Point mutations in a minibinder against a family 13 glycoside hydrolase

The target is a family 13 glycoside hydrolase from Verrucomicrobiota, or possibly one domain of it.

Target sequence: MNFDVKGYSPLKKKGYELVVKPVNFICIAPQAKQVSLVGDFNGWNPEANPMQRRPDGAWMTTVELKHGHHRYLFLVDGQPQLDPRAQGVARNEKNERVSLVSVS

Starting binder sequence: SRQEREDDFFLDFLVDIALEAKKLIRAYLADPGAYSEEEQAELEQMRKQREQQVRYLRRHYPEFLERKGYEKKLQ

Predicted complex (target, then binder):
């Protein structure tokens, strides 16, 4: 039984699995009242990573992420949106597109 | 008559995640000796995330959960 894409054994590279890096996320949504970041790193919880609005209409947050690939979306006033700046695209269990970011 | 809400996709997905977590946690509890310490740590993180997912759904979308019949499944 796999726990989300976990075919990798951390016991082989223990120190490697404990390293996190800050990743900046930017969502351009000047008309939005709320934007949050959801992804496998926060259980897709709409309340875990609210983003902060800048005066120019961009929304930003920084999340420390482990090495590997991470799936995510922006929730713009509750509506899921892909990140147009994402490194890649994947699909969730409902065959809906999600954004990918790789942390090396 | 009621209209089906096409923007329910994310909420349905969130429920699916919580239900999958429930199944995995139940499998662990039925046979803990089959799981490594790494797997147990991942299950604990998954359990915590499930609690957050269910809390969010119950707080903000109780009518959605009732309409879809999800509340009993999420317990």
């Amino acid at each position: 039984m796999n726990f989300d894409v976990k075919g990798y054994s951390p016991l082989k590279k223990k120190g490697y699995e404990l390293v996190v890096k800050p990743v900046n996320f930017i969502c351009i949504a000047p008309q939005a009242k709320q934007v949050s970041l959801v992804g496998d790193f926060n259980g897709w919880n709409p309340e875990a990573n609210p983003m902060q609005r800048r005066p120019d209409g961009a929304w930003m947050t920084t999340v420390e992420l482990k090495h590997g690939h991470h799936r995510y979306l922006f929730l713009v006033d509750g509506q899921p949106q892909l990140d147009p700046r994402a490194q890649g695209v994947a699909r969730n269990e409902k065959n809906e597109r999600v954004s990918l970011v790789s942390v090396s | 008559s009621r209209q089906e809400r096409e923007d329910d996709f994310f909420l349905d997905f969130l429920v699916d995640i919580a239900l999958e977590a429930k199944k995995l946690i139940r499998a662990y509890l039925a046979d803990p000796g089959a799981y490594s310490e790494e797997e147990q740590a991942e299950l604990e993180q998954m359990r915590k995330q499930r609690e957050q997912q269910v809390r969010y759904l119950r707080r903000h979308y109780p009518e959605f959960l009732e309409r879809k019949g999800y509340e009993k499944k999420l317990q």

The structures here are computed, so every effect on binding is a prediction and not a measurement.

The first trial puts glycine in place of Glu38, a residue in the binder's second helix with no steady target contact. What this produces is essentially unaltered predicted binding. Glycine makes no steady contact either, which probably explains the indifference. The starting design remains the parent sequence, the best so far and the basis for the next mutation.

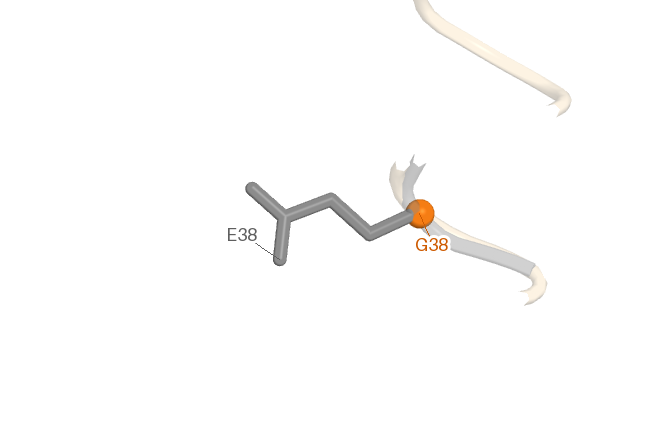
Glycine (orange) in place of Glu38 (gray), with the old binder laid onto the new pose and no target residue (blue in other close-ups) near enough to draw. Dashes in these pictures mark polar contacts in a single prediction; a bond that most other predictions lack is treated as absent in the text.

Next comes valine in place of the binder's Tyr56, which rests against the target's Pro46 and Glu47. The predicted verdict is destabilizing for binding. The variant has no reliable pose, but valine plausibly lacks the reach and flat surface that let a ring cover proline.

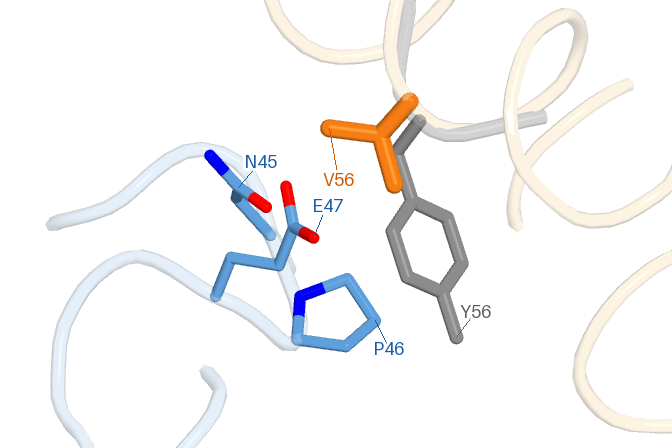
Valine in place of Tyr56, overlaid on the parent pose near target Asn45, Pro46 and Glu47.

Threonine in place of Glu39 changes a binder residue that lies against the target's Phe3. In this variant, modeled binding is weaker than in the parent sequence. Its placement is uncertain, though the shorter, branched threonine may fall short of Phe3 or suit the helix less well.

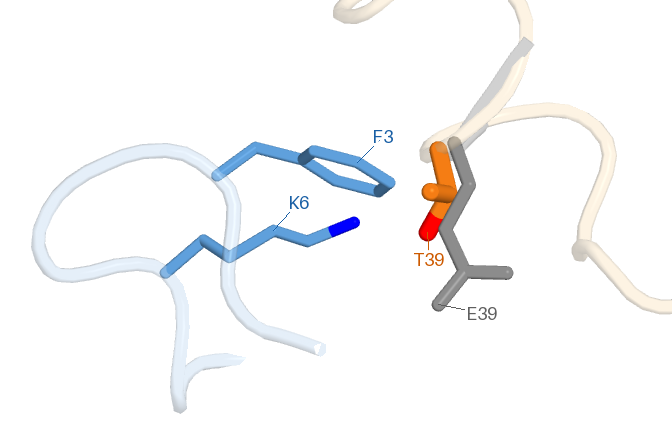
Threonine in place of Glu39, overlaid on the parent pose near target Phe3 and Lys6.

Phe10, in the binder's first helix, sits among the target's Val38, Trp44, Pro46 and Leu75. With asparagine in place of Phe10, the binder is expected to bind much less tightly. No clear pose emerges. A small polar amide is presumably a poor cover for this hydrophobic patch.

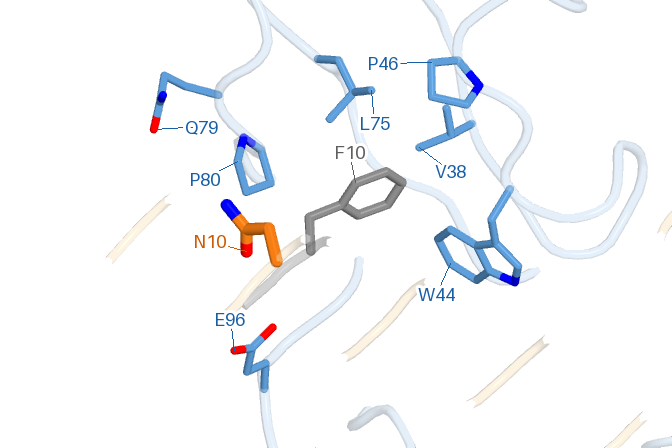
Asparagine in place of Phe10, overlaid on the parent pose near target Val38, Trp44, Pro46 and Leu75.

Isoleucine in place of the binder's Asp16 alters a residue that forms a salt bridge with the target's Lys94. The prediction judges this mutation detrimental. The new contacts are unsettled, but isoleucine has no charge to pair with lysine, a likely source of the loss.

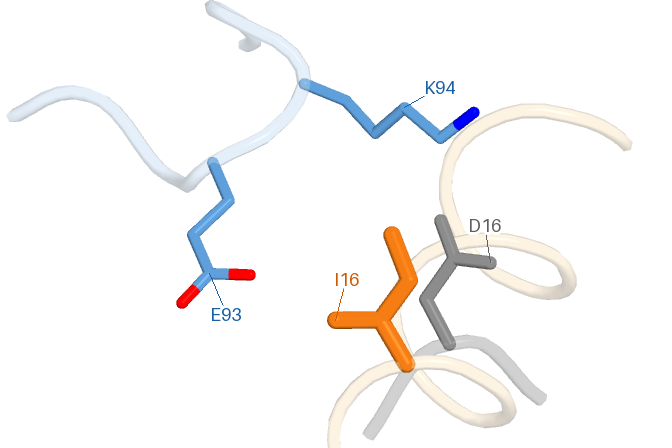
Isoleucine in place of Asp16, beside target Glu93 and Lys94.

The next trial puts asparagine in place of the binder's Asp7, which hydrogen bonds to the target's Gln79. What results is about the same predicted binding, so Asp7 stays. Asn7 rests against Gln79 without the hydrogen bond, and the pose shifts. The binder's Phe13 and Asp16 gain packing against target Glu93 and Lys94, respectively, while its Tyr35 leaves target Phe3. These changes may cancel out.

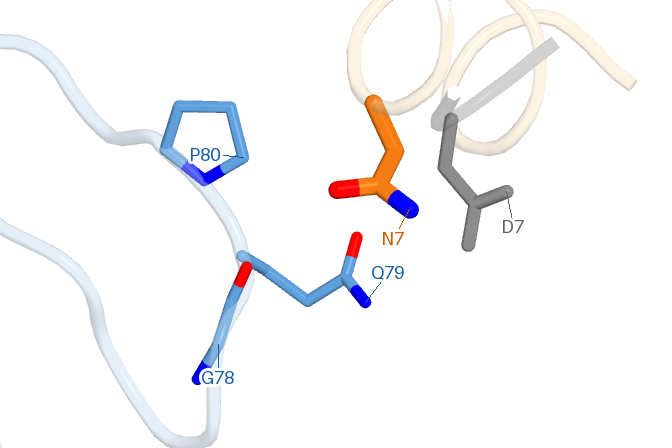
Asparagine in place of Asp7, beside target Gly78, Gln79 and Pro80.

Methionine in place of Leu43 changes another binder residue that touches the target's Phe3. The computed verdict is roughly neutral, and the mutation is not kept. Met43 still meets Phe3, as the binder's Glu42 now does, and the binder's Ala21 and Gln49 reach target Tyr8. Either hydrophobic side chain seems to serve, and the added contacts bring no evident benefit.

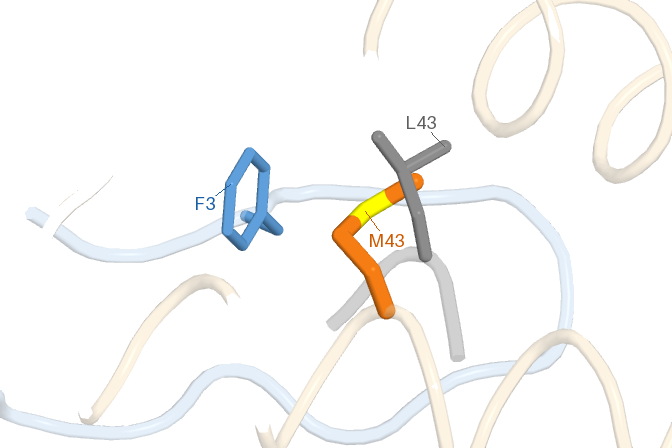
Methionine in place of Leu43, beside target Phe3.

Methionine in place of the binder's Phe10 returns to the target patch of Val38, Trp44, Pro46 and Leu75. In this variant, predicted binding is far weaker than in the parent sequence, and the binder cannot be placed with confidence. Since methionine is also nonpolar, the patch appears to need the breadth and rigidity of a ring as well.

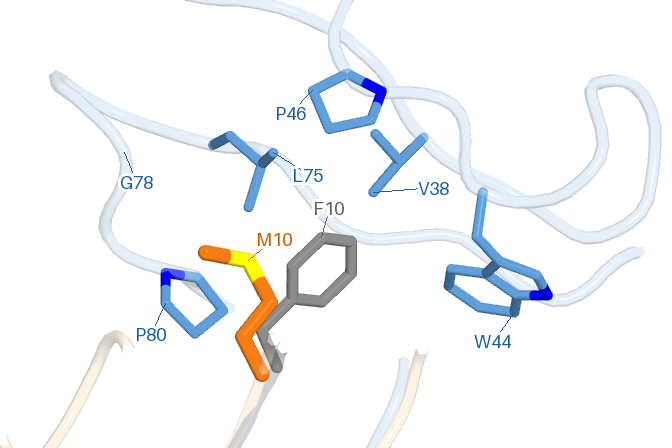
Methionine in place of Phe10, overlaid on the parent pose near target Val38, Trp44, Pro46 and Leu75.

Gln49, in the binder's second helix, leans on Gly43 in a target loop. With asparagine in place of Gln49, the binder is expected to bind more tightly, and this variant becomes the parent sequence. Asn49 nestles against the target's Asn45 and hydrogen bonds to it.

The pose also shifts. The binder's Phe10 trades target Trp44 for Leu73 and gains a backbone hydrogen bond to target Glu96, while the binder's Gln52 reaches Asn45. The target's Glu47 loses its contact with binder Tyr56 and its salt bridge with binder Arg59. The shorter amide may suit the distance to Asn45, though the gain could also come from the wider rearrangement.

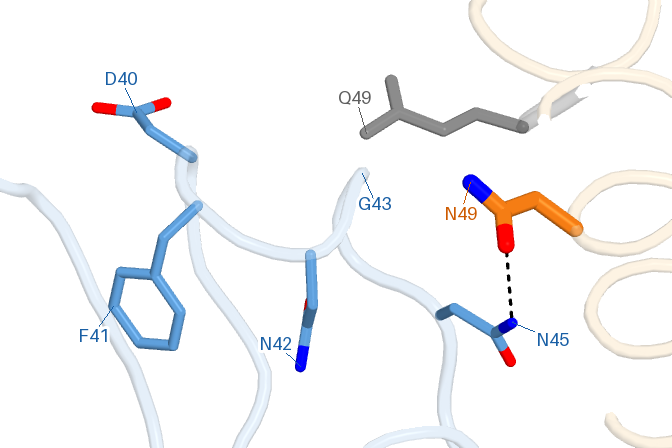
Asparagine in place of Gln49, beside target Asn42, Gly43 and Asn45.

Glutamine in place of Phe13 changes a ring on the binder's first helix that touches the target's Trp44, Asn92 and Glu93. The prediction rates this as strongly detrimental and offers no dependable pose. A flexible polar side chain probably cannot reproduce the aromatic packing against tryptophan.

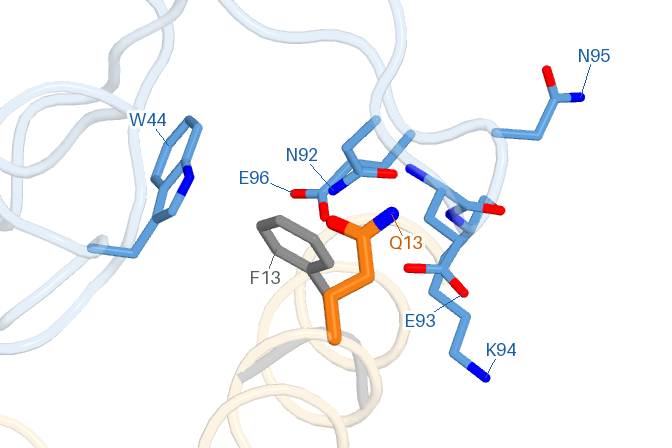
Glutamine in place of Phe13, overlaid on the parent pose near target Trp44, Asn92 and Glu93.

Next is arginine in place of the binder's Phe10, which now contacts the target's Val38, Leu73, Leu75 and Pro80, with its backbone bonded to target Glu96. What this produces is far weaker predicted binding. The pose is unresolved, but burying a charge among nonpolar residues is likely costly. Like asparagine and methionine, arginine also lacks an aromatic ring.

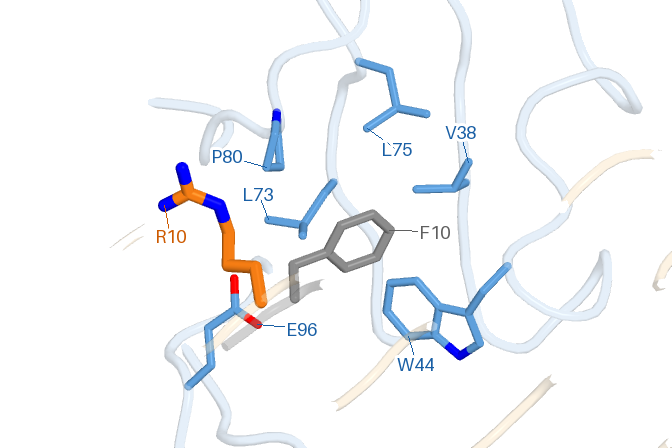
Arginine in place of Phe10, overlaid on the parent pose near target Val38, Leu73, Leu75 and Pro80.

Glutamine in place of the binder's Tyr56 alters a residue that now lies across the target's Pro46, Leu75 and Gly78 and hydrogen bonds to the Gly78 backbone. The modeled verdict is heavily destabilizing for binding, with no trustworthy pose. Glutamine can form hydrogen bonds too, so this result, like valine's, suggests that the ring is what matters.

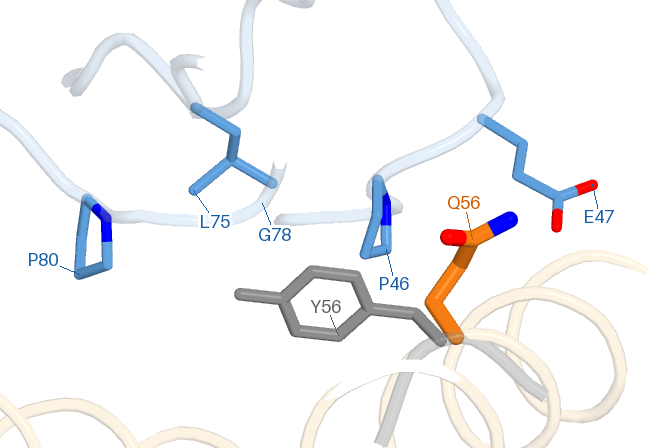
Glutamine in place of Tyr56, overlaid on the parent pose near target Pro46, Leu75 and Gly78.

Glycine in place of the binder's Phe13 removes the side chain facing the target's Trp44, Asn92 and Glu93. In this variant, computed binding is far weaker than in the parent sequence. No firm arrangement is found. Glycine would leave Trp44 less covered, and its flexibility may also loosen the helix.

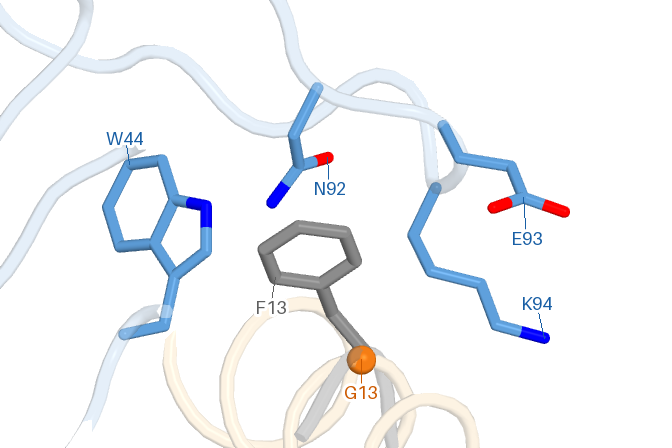
Glycine in place of Phe13, overlaid on the parent pose near target Trp44, Asn92, Glu93 and Lys94.

Tryptophan in place of the binder's Tyr56 revisits the contact with the target's Pro46, Leu75 and Gly78. With this mutation, the binder is expected to bind much more tightly, so Trp56 joins Asn49 in the parent sequence. Tryptophan keeps those neighbors and adds target Glu47, though the hydrogen bond to Gly78 goes. Nearby, the binder's Gln53 takes over from its Gln52 in packing against target Asn45. The larger ring probably covers this surface more fully, which fits the losses with valine and glutamine.

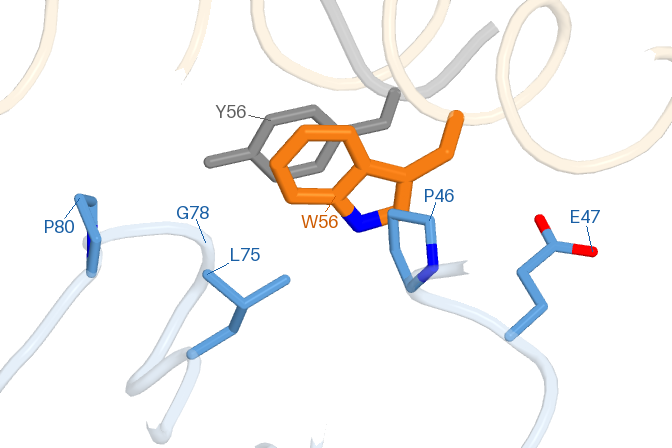
Tryptophan in place of Tyr56, beside target Pro46, Glu47, Leu75 and Gly78.

Asparagine in place of the binder's Phe13 changes a residue now touching the target's Trp44, Asn92, Glu93 and Lys94. The variant is judged strongly detrimental to predicted binding, and its pose is in doubt. Together with glutamine and glycine, it suggests that this position needs a large nonpolar surface despite its mostly polar neighbors.

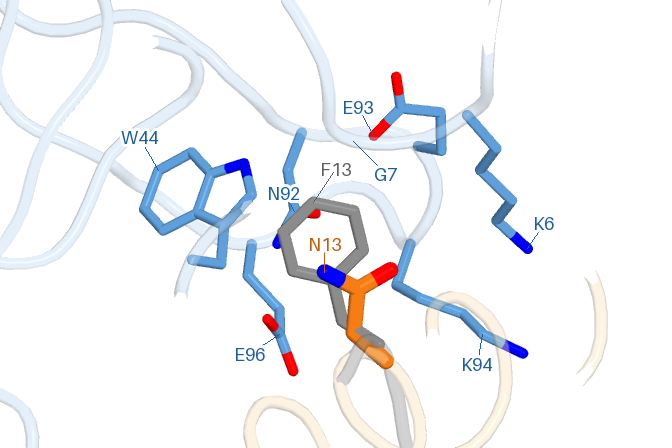
Asparagine in place of Phe13, beside target Trp44, Asn92, Glu93 and Lys94.

Asparagine in place of the binder's Gln53 shortens a residue that hydrogen bonds to the backbone of target Gly43 and touches target Asn45. What this produces is far weaker modeled binding. Asn53 keeps both interactions, but elsewhere the binder's Leu14, Gln52 and Tyr61 lose their packing against target Pro46, Glu47 and Gly78, respectively. Holding the same bond with a shorter side chain may strain the wider fit, although the local contacts do not explain so large a loss.

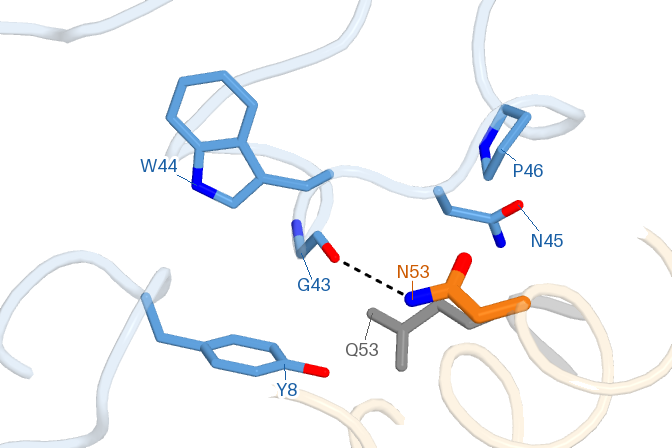
Asparagine in place of Gln53, beside target Gly43, Trp44, Asn45 and Pro46.

Glycine in place of the binder's Gln52 removes a side chain that now hydrogen bonds to the target's Asn45 and rests against its Glu47. The predicted verdict is stabilizing for binding, and the mutation is kept. Gly52 only grazes target Asn45, Pro46 and Glu47, so its contacts do not account for the gain. Less bulk may let neighboring binder residues settle against this loop.

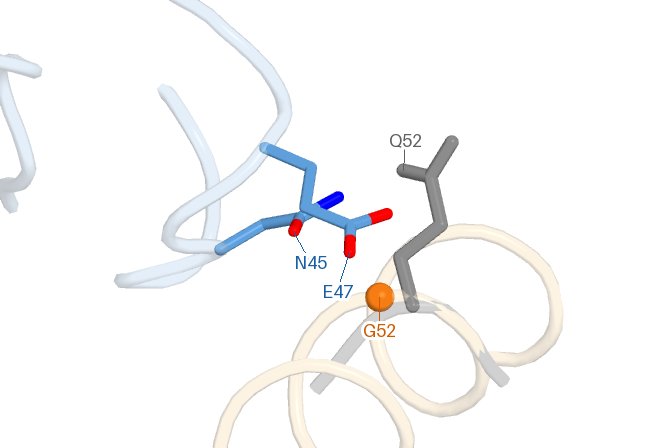
Glycine in place of Gln52, beside target Asn45 and Glu47.

The best design overall carries Asn49, Gly52 and Trp56. It is predicted to bind far better than the start, and its interface is modeled with confidence.

Final binder sequence: SRQEREDDFFLDFLVDIALEAKKLIRAYLADPGAYSEEEQAELEQMRKNREGQVRWLRRHYPEFLERKGYEKKLQ

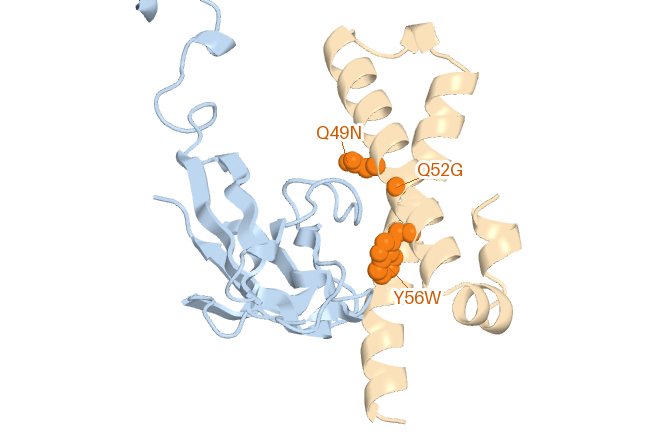
The final complex, with the target pale blue, the binder pale orange and the side chains that differ from the start as orange spheres.

Against this target, the predictions favor aromatic side chains at binder positions 10, 13 and 56. Phe10 covers the target's Val38, Leu73, Leu75 and Pro80. Phe13 meets target Trp44, supported by the binder's nonpolar Leu14 and Ile17. At position 56, tryptophan does best of the residues tried, spanning target Pro46, Leu75 and Gly78.

Around these rings, the predictions favor polar groups of the right length and charge: asparagine at binder position 49 for target Asn45, glutamine at 53 for the target's Gly43 backbone, and aspartate at 16 for target Lys94. Glycine is preferred to glutamine at 52. The binder's Arg55 and Arg59 pair with target Glu47 in the final model, though neither is tested by mutation, and binder positions 7, 38 and 43 tolerate the changes tried.

The changes the predictions argue against are giving up a ring at 10, 13 or 56, replacing Asp16 with a nonpolar residue, shortening Gln53 and, at least in the starting design, putting threonine in place of Glu39.